Mutating a nanobody against glycine cleavage system H protein

The target is glycine cleavage system H protein: MTTRYTKDHEWVRLEGDIATIGISKYAAEQLGDVVYAELPAAGKAFKQGDDMAVVESAKTASDVYAPISGEIVEGNSAISGENWQIINDEPEAGGWFVKVKVSNEAELDALMDEAAYADYVKGL

The starting nanobody, numbered sequentially like the target, is: QVQLQESGGGLVQAGGSLRLSCTTSGFTFPSGPHSWFRQAPGEEREFVGAIRGSGGSTDYADSVKGRFTISRDNAKNTFYLQMNSLKTEDTAVYYCARIRVSLSGDPTVVWGQGTQVTVSS

A model of the two together, with the target as the first chain:
Amino acid sequence: MTTRYTKDHEWVRLEGDIATIGISKYAAEQLGDVVYAELPAAGKAFKQGDDMAVVESAKTASDVYAPISGEIVEGNSAISGENWQIINDEPEAGGWFVKVKVSNEAELDALMDEAAYADYVKGL
Amino acid sequence: QVQLQESGGGLVQAGGSLRLSCTTSGFTFPSGPHSWFRQAPGEEREFVGAIRGSGGSTDYADSVKGRFTISRDNAKNTFYLQMNSLKTEDTAVYYCARIRVSLSGDPTVVWGQGTQVTVSS
Repeated sequence: MTTRYTKDHEWVRLEGDIATIGISKYAAEQLGDVVYAELPAAGKAFKQGDDMAVVESAKTASDVYAPISGEIVEGNSAISGENWQIINDEPEAGGWFVKVKVSNEAELDALMDEAAYADYVKGL
Repeated sequence: QVQLQESGGGLVQAGGSLRLSCTTSGFTFPSGPHSWFRQAPGEEREFVGAIRGSGGSTDYADSVKGRFTISRDNAKNTFYLQMNSLKTEDTAVYYCARIRVSLSGDPTVVWGQGTQVTVSS
């Protein structure tokens, strides 16, 4: 059970055929206080790289891209319930965005592991 | 294919009112944030105002604040710009836009075709 990261700071963790997806601590820190997020409905399907969610802070609004292809099983009720600060407080834990039923596990092979992502962030 | 289409432009007398519409299609989040810009002949495109996704929080350029109001109708995938107390300097082509920045900072902008607003004295 390992976390993989995109260059756009989305993370994904796969357990069985269900992936949990969110944004990295680095991304949450760069955004600042989140004032709005919008999640896709359960049943929505995505291809890797598609627009999957929106997150907004006082400074900017950002697209969150699907790190892996799949179909939404569940959105985080804390976020849909407008407890958006959980994204800032626990970005890689309780602040997850969605769970998806994965359609193409091989897509993880192109993503960075934790060590590669840490190195990537250092060069930013 | 994602698209934005403006309508409602035309000729109006100074002091008058006009409402522009922006209909969206093809977006994953058609109710997400949207912006209005305008461009007078020979000028750069300038920000007019924006509406955030949830709650309808709005922001406006100082030159239009108090006179222009942005709203949305999510059932129709449509955003509006209500322009009141129009002045001749409001004459421009008005554009709606979806402006997003990835978490890595890469911008994505989708523009409409524009609608002409002419304010006569």

Every structure and every shift in binding described here comes from computation, and none has been checked by experiment.

What do Gly55Arg in CDR2 and Asp106Arg in CDR3 do to the starting nanobody? Predicted affinity increases greatly, and this variant becomes the working design. Binder Asp106 holds a negative charge close to target Asp8, whereas Arg106 offers a positive one, though it only grazes that residue. Binder Gly55 has no lasting contact, and Arg55 just reaches target Glu82. Elsewhere, binder Thr28 gains packing against target Asp50 and hydrogen bonds to Asp51, while CDR3 loses a backbone hydrogen bond to target Asp63 and packing against Tyr65. A better charge match with an acidic surface is a plausible explanation, but neither mutation can be credited alone.

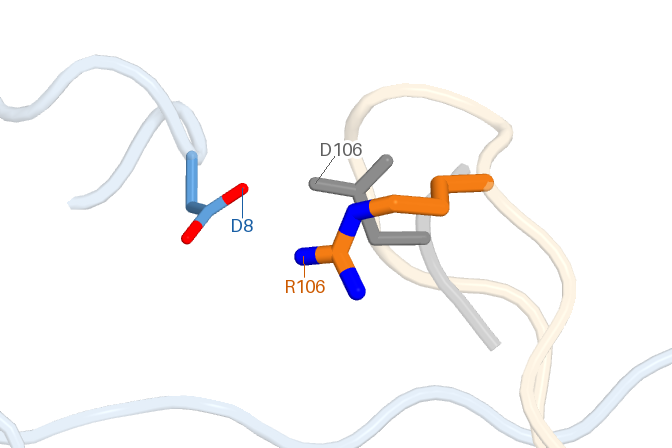
Asp106Arg beside target Asp8, with the old side chain in gray, the new one in orange and the target residue in blue. Only one of the repeated predictions is pictured each time, with dashes for its possible hydrogen bonds; the text follows the consensus of the predictions, so the two can differ.

How does the working design respond to Val101Phe and Leu103Gln in CDR3? Predicted affinity decreases sharply. Binder Val101 rests on target Thr60 and makes backbone hydrogen bonds to Ala61 and Ser62, while binder Leu103 nestles among target His9, Ile23, Ala27, Leu31 and Ser62. The variant cannot be placed reliably, so its contacts are unknown. A polar amide may suit that largely nonpolar patch poorly, and a bulky ring may crowd the neighbouring backbones.

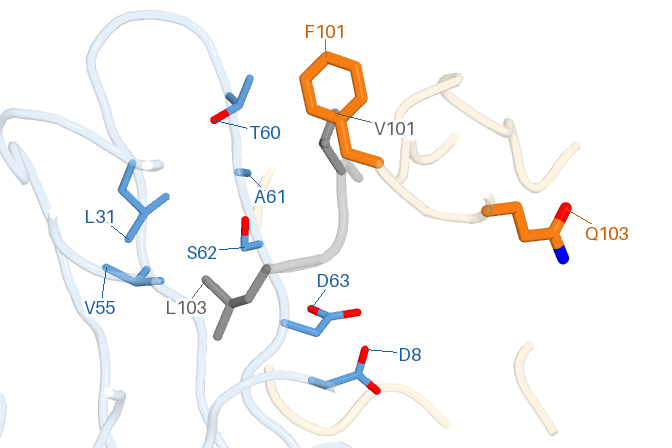
Leu103Gln and Val101Phe, overlaid on the working design's pose, with target Asp8, Leu31, Val55 and Thr60 to Asp63.

What about Gly32Ser in CDR1 with Arg52Leu in CDR2? The predicted effect is negative. Binder Ser32 only brushes target Val54 and Asp63, adding little to glycine's faint contact. Binder Arg52 donates a hydrogen bond to the backbone of target Ala58, which a leucine side chain cannot do, and Leu52 finds no stable partner. The nanobody shifts, gaining salt bridges to target Asp51 but losing the packing of its own Thr28. Removing a positive hydrogen bond donor may contribute to the decline.

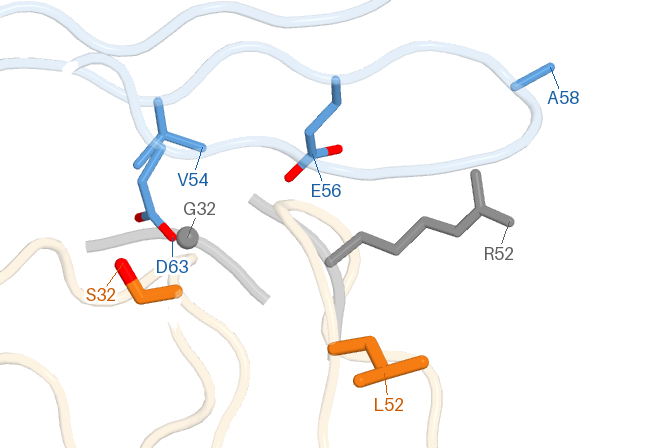
Gly32Ser and Arg52Leu with target Val54, Glu56, Ala58 and Asp63.

What happens with Thr28Tyr and Phe29Leu in CDR1? The pair is predicted to weaken binding greatly. Binder Thr28 lies against target Phe46 and Asp50 and hydrogen bonds to Asp51, whereas Tyr28 holds no consistent contact. Binder Phe29 covers target Glu38 to Pro40 and Asp51 to Val54, but Leu29 reaches only Glu38, Ala53 and Val54, and the pose moves. Tyrosine may be too large for its site, and leucine too small to replace the ring.

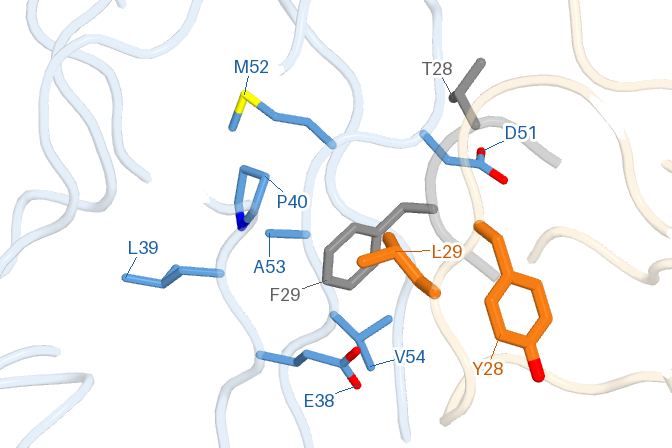
Phe29Leu and Thr28Tyr with target Glu38 to Pro40 and Asp51 to Val54.

How do Phe29Lys and Ser31His fare in the same loop? Predicted affinity is much lower. Binder Lys29 keeps part of the ring's packing, forms a salt bridge with target Glu38 and hydrogen bonds to the backbone of Leu39. Binder His31 retains serine's hydrogen bond to target Glu38 and also engages Tyr36. However, the nanobody shifts, and its Thr28 loses contacts with target Asp50 and Asp51. Polar groups must shed water to pair up, so the new bonds may not repay the lost packing.

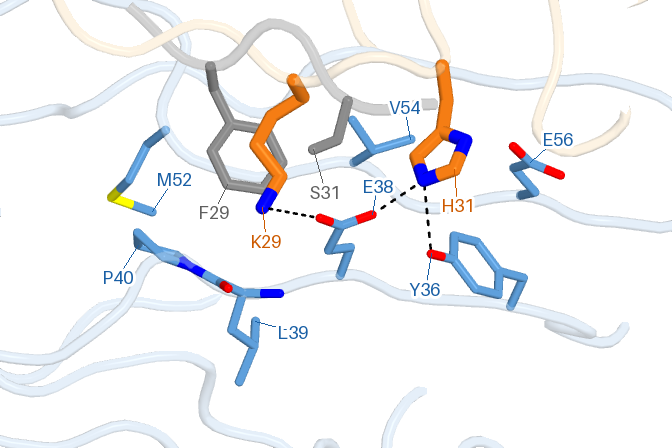
Phe29Lys and Ser31His with target Tyr36, Glu38, Leu39, Pro40, Met52, Val54 and Glu56.

What follows from Gly53Tyr and Ser54Leu in CDR2? By the model, this variant is far less likely to bind. Binder Gly53 makes a backbone hydrogen bond to target Glu56, which Tyr53 trades for packing against target Tyr36. Binder Leu54 leans on that same tyrosine, as the serine does. Some contacts appear elsewhere, but binder Thr28 loses hydrogen bonds to target Asp51. Glycine may allow a loop shape that larger residues disturb, though the contacts do not clearly explain so large a drop.

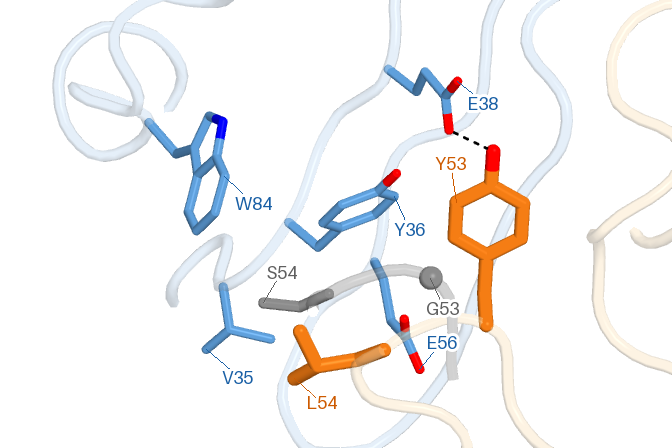
Gly53Tyr and Ser54Leu with target Val35, Tyr36, Glu38, Glu56 and Trp84.

What is the result of Thr28Lys with Pro33Leu in CDR1? The predicted effect is strongly negative. Binder Lys28 stays against target Phe46 and forms a salt bridge with Asp50, but gives up threonine's hydrogen bonds to Asp51. Binder Pro33 sits on target Glu56 and Ala61, while Leu33 settles against nothing. The pose changes, and binder Ser31 leaves target Glu38 for other partners. The short threonine and the rigid proline may both help seat this loop.

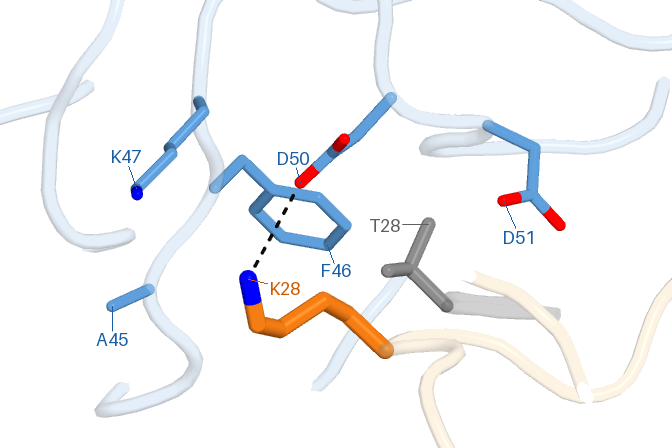
Thr28Lys with target Ala45, Phe46, Lys47, Asp50 and Asp51.

How does CDR3 take Val101Thr and Leu103Glu? Predicted affinity decreases steeply. No dependable pose emerges to compare with the original valine and leucine contacts. Threonine is close to valine in shape, but glutamate would bring a charge to the patch around target Ile23 and Ala27. That burial could be costly, although the two mutations are not separated.

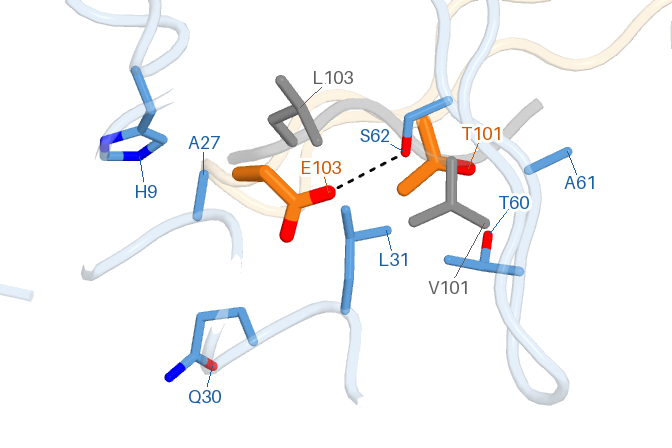
Leu103Glu and Val101Thr with target His9, Ala27, Gln30, Leu31 and Thr60 to Ser62.

What if Pro33Lys in CDR1 is combined with Leu103Asn in CDR3? Predicted affinity is far lower, and the nanobody's position becomes uncertain. The variant replaces the proline lying on target Glu56 and Ala61 with a flexible, charged chain, and the leucine by target Ile23 with a short amide. Nonpolar packing may therefore suffer in both loops.

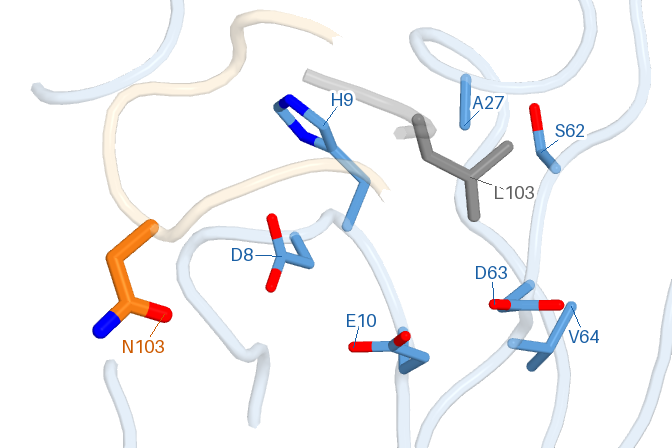
Leu103Asn, overlaid on the working design's pose, with target Asp8 to Glu10, Ala27 and Ser62 to Val64.

What do Thr28Arg in CDR1 and Ser104His in CDR3 bring? Together they are predicted to weaken binding substantially. In the working design, binder Thr28 hydrogen bonds to target Asp51, and binder Ser104 to target Asp8. The variant yields no trustworthy structure of the complex. Small hydroxyl side chains may fit these spots better than larger ones, even when the replacement is positive and the neighbour acidic.

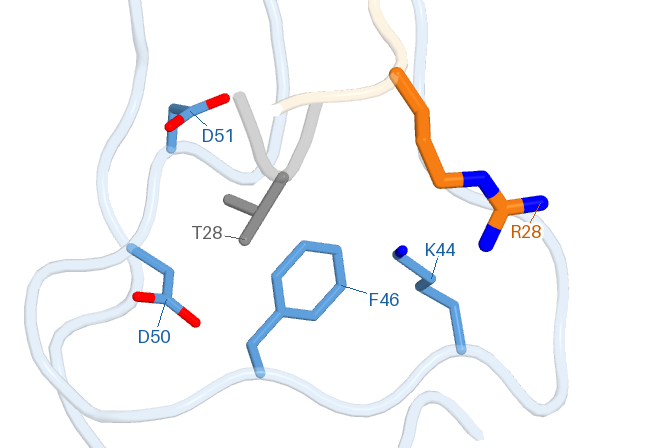
Thr28Arg, overlaid on the working design's pose, with target Lys44, Phe46, Asp50 and Asp51.

How do Phe29Trp in CDR1 and Leu103Tyr in CDR3 compare with the working design? The model finds this variant much less likely to bind and cannot settle on a placement. Binder Phe29 and Leu103 are already closely surrounded, near target Met52 and Ile23 respectively. Their sites may have no room for bigger side chains.

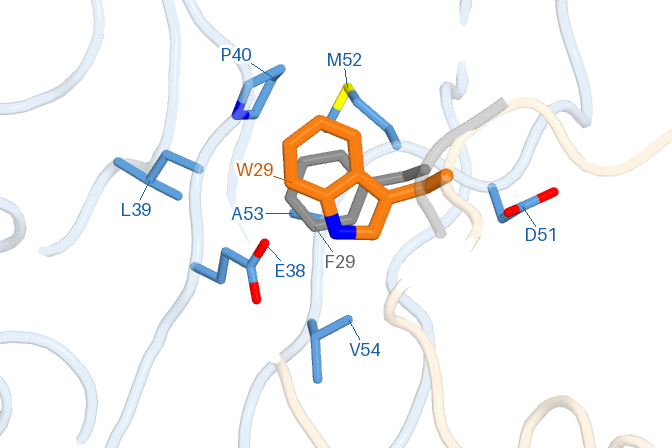
Phe29Trp with target Glu38 to Pro40 and Asp51 to Val54.

What happens when CDR1 carries Phe27Lys and Thr28Arg? Predicted affinity decreases by a wide margin. Binder Phe27 only skims target Asp51, whereas binder Thr28 is hydrogen bonded to it. The new side chains cannot be located with confidence. Both are opposite in charge to target Asp50 and Asp51, which suggests that attraction alone does not replace a close fit here.

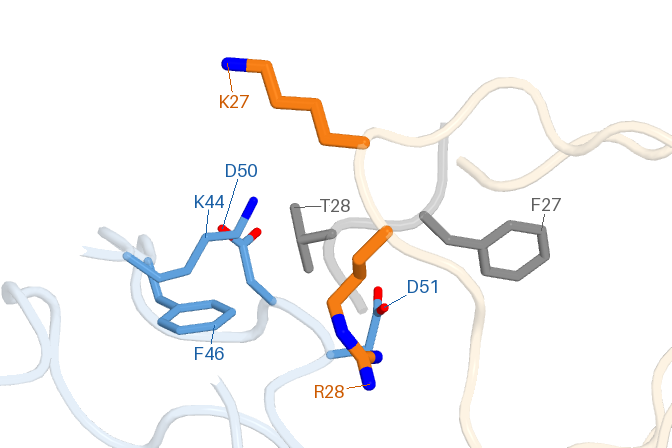
Thr28Arg and Phe27Lys, overlaid on the working design's pose, with target Lys44, Phe46, Asp50 and Asp51.

What comes of His34Met in CDR1 with Ser102Arg in CDR3? Predicted affinity is higher, and both mutations join Gly55Arg and Asp106Arg in the working design. Binder Ser102 scarcely reaches target Asp8 and Ser62, but Arg102 forms a salt bridge with Asp8 and lies against target Tyr65. Binder Ser104 also gains packing against target Asp8. Neither histidine nor methionine at binder position 34 keeps a target contact, so the arginine offers the more visible explanation, although it is not tested alone.

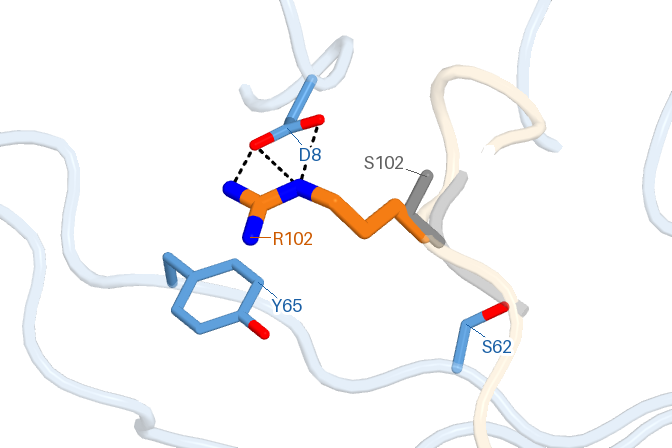
Ser102Arg with target Asp8, Ser62 and Tyr65.

How does this working design respond to Thr28His in CDR1 and Leu103Met in CDR3? The predicted effect is large and negative. Binder Thr28 now makes backbone hydrogen bonds to target Lys44 and Asp51, and binder Leu103 fits against target Ile23, Ala27 and Ser62. The variant's pose is too uncertain to show what replaces these contacts. Methionine remains nonpolar, so leucine's branched shape may matter, but the histidine could equally be responsible.

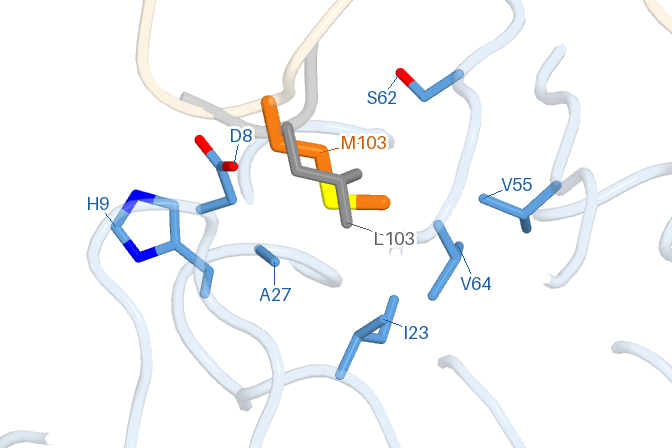
Leu103Met with target Asp8, His9, Ile23, Ala27, Val55, Ser62 and Val64.

What is the effect of Ser31Val in CDR1 with Arg52Ser in CDR2? These mutations are predicted to weaken binding greatly. Binder Val31 touches target Glu38 but lacks serine's hydroxyl for a hydrogen bond. Binder Arg52 has a salt bridge with target Glu56 and a hydrogen bond to the backbone of Ser57, while the short Ser52 hardly reaches Glu56. CDR1 also loses backbone hydrogen bonds to target Asp51. The loss of these polar links probably accounts for the decline.

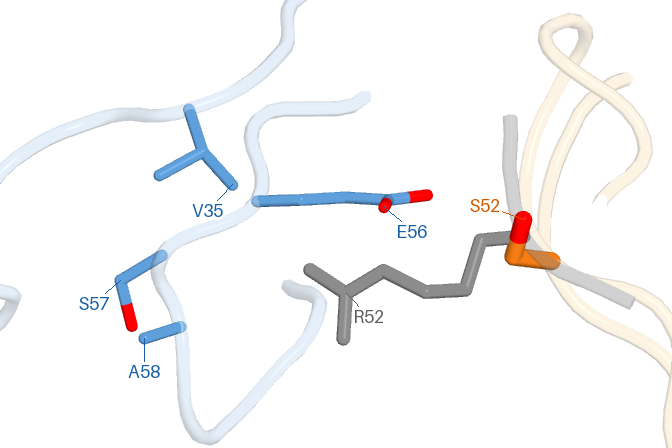
Arg52Ser with target Val35, Glu56, Ser57 and Ala58.

The best design overall carries His34Met, Gly55Arg, Ser102Arg and Asp106Arg. Its predicted affinity is far higher than that of the starting nanobody, and its interface is modelled with confidence. Its sequence is: QVQLQESGGGLVQAGGSLRLSCTTSGFTFPSGPMSWFRQAPGEEREFVGAIRGSRGSTDYADSVKGRFTISRDNAKNTFYLQMNSLKTEDTAVYYCARIRVRLSGRPTVVWGQGTQVTVSS

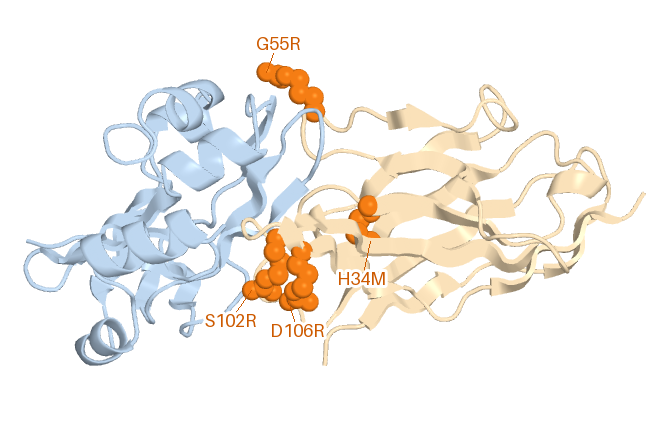
The whole final complex, with the target in pale blue, the binder in pale orange and the side chains that differ from the start as orange spheres.

The predictions favor a binder that keeps its close nonpolar fits: Phe29 against target Leu39, Pro40 and Met52 to Val54, and Leu103 against target Ile23 and Ala27. Around these, they favor compact binder residues, with Thr28, Ser31, Gly53, Val101 and Ser104 supplying hydrogen bonds and Pro33 supplying packing. They also favor arginines facing the target's acids. Binder Arg52 pairs with target Glu56, Arg55 with target Glu82, Arg98 and Arg100 with target Asp63, and Arg102 with target Asp8.

The predictions argue against an acidic binder residue near target Asp8, larger side chains at binder position 28, added bulk at 53 and 54, loss of Pro33 or Arg52, and changes in shape or polarity at 29 and 103. Because every variant pairs two mutations, these preferences are inferences. Added positive charge appears most useful where the original residue makes little contact or faces a like charge, and is disfavored where it displaces a residue that already fits.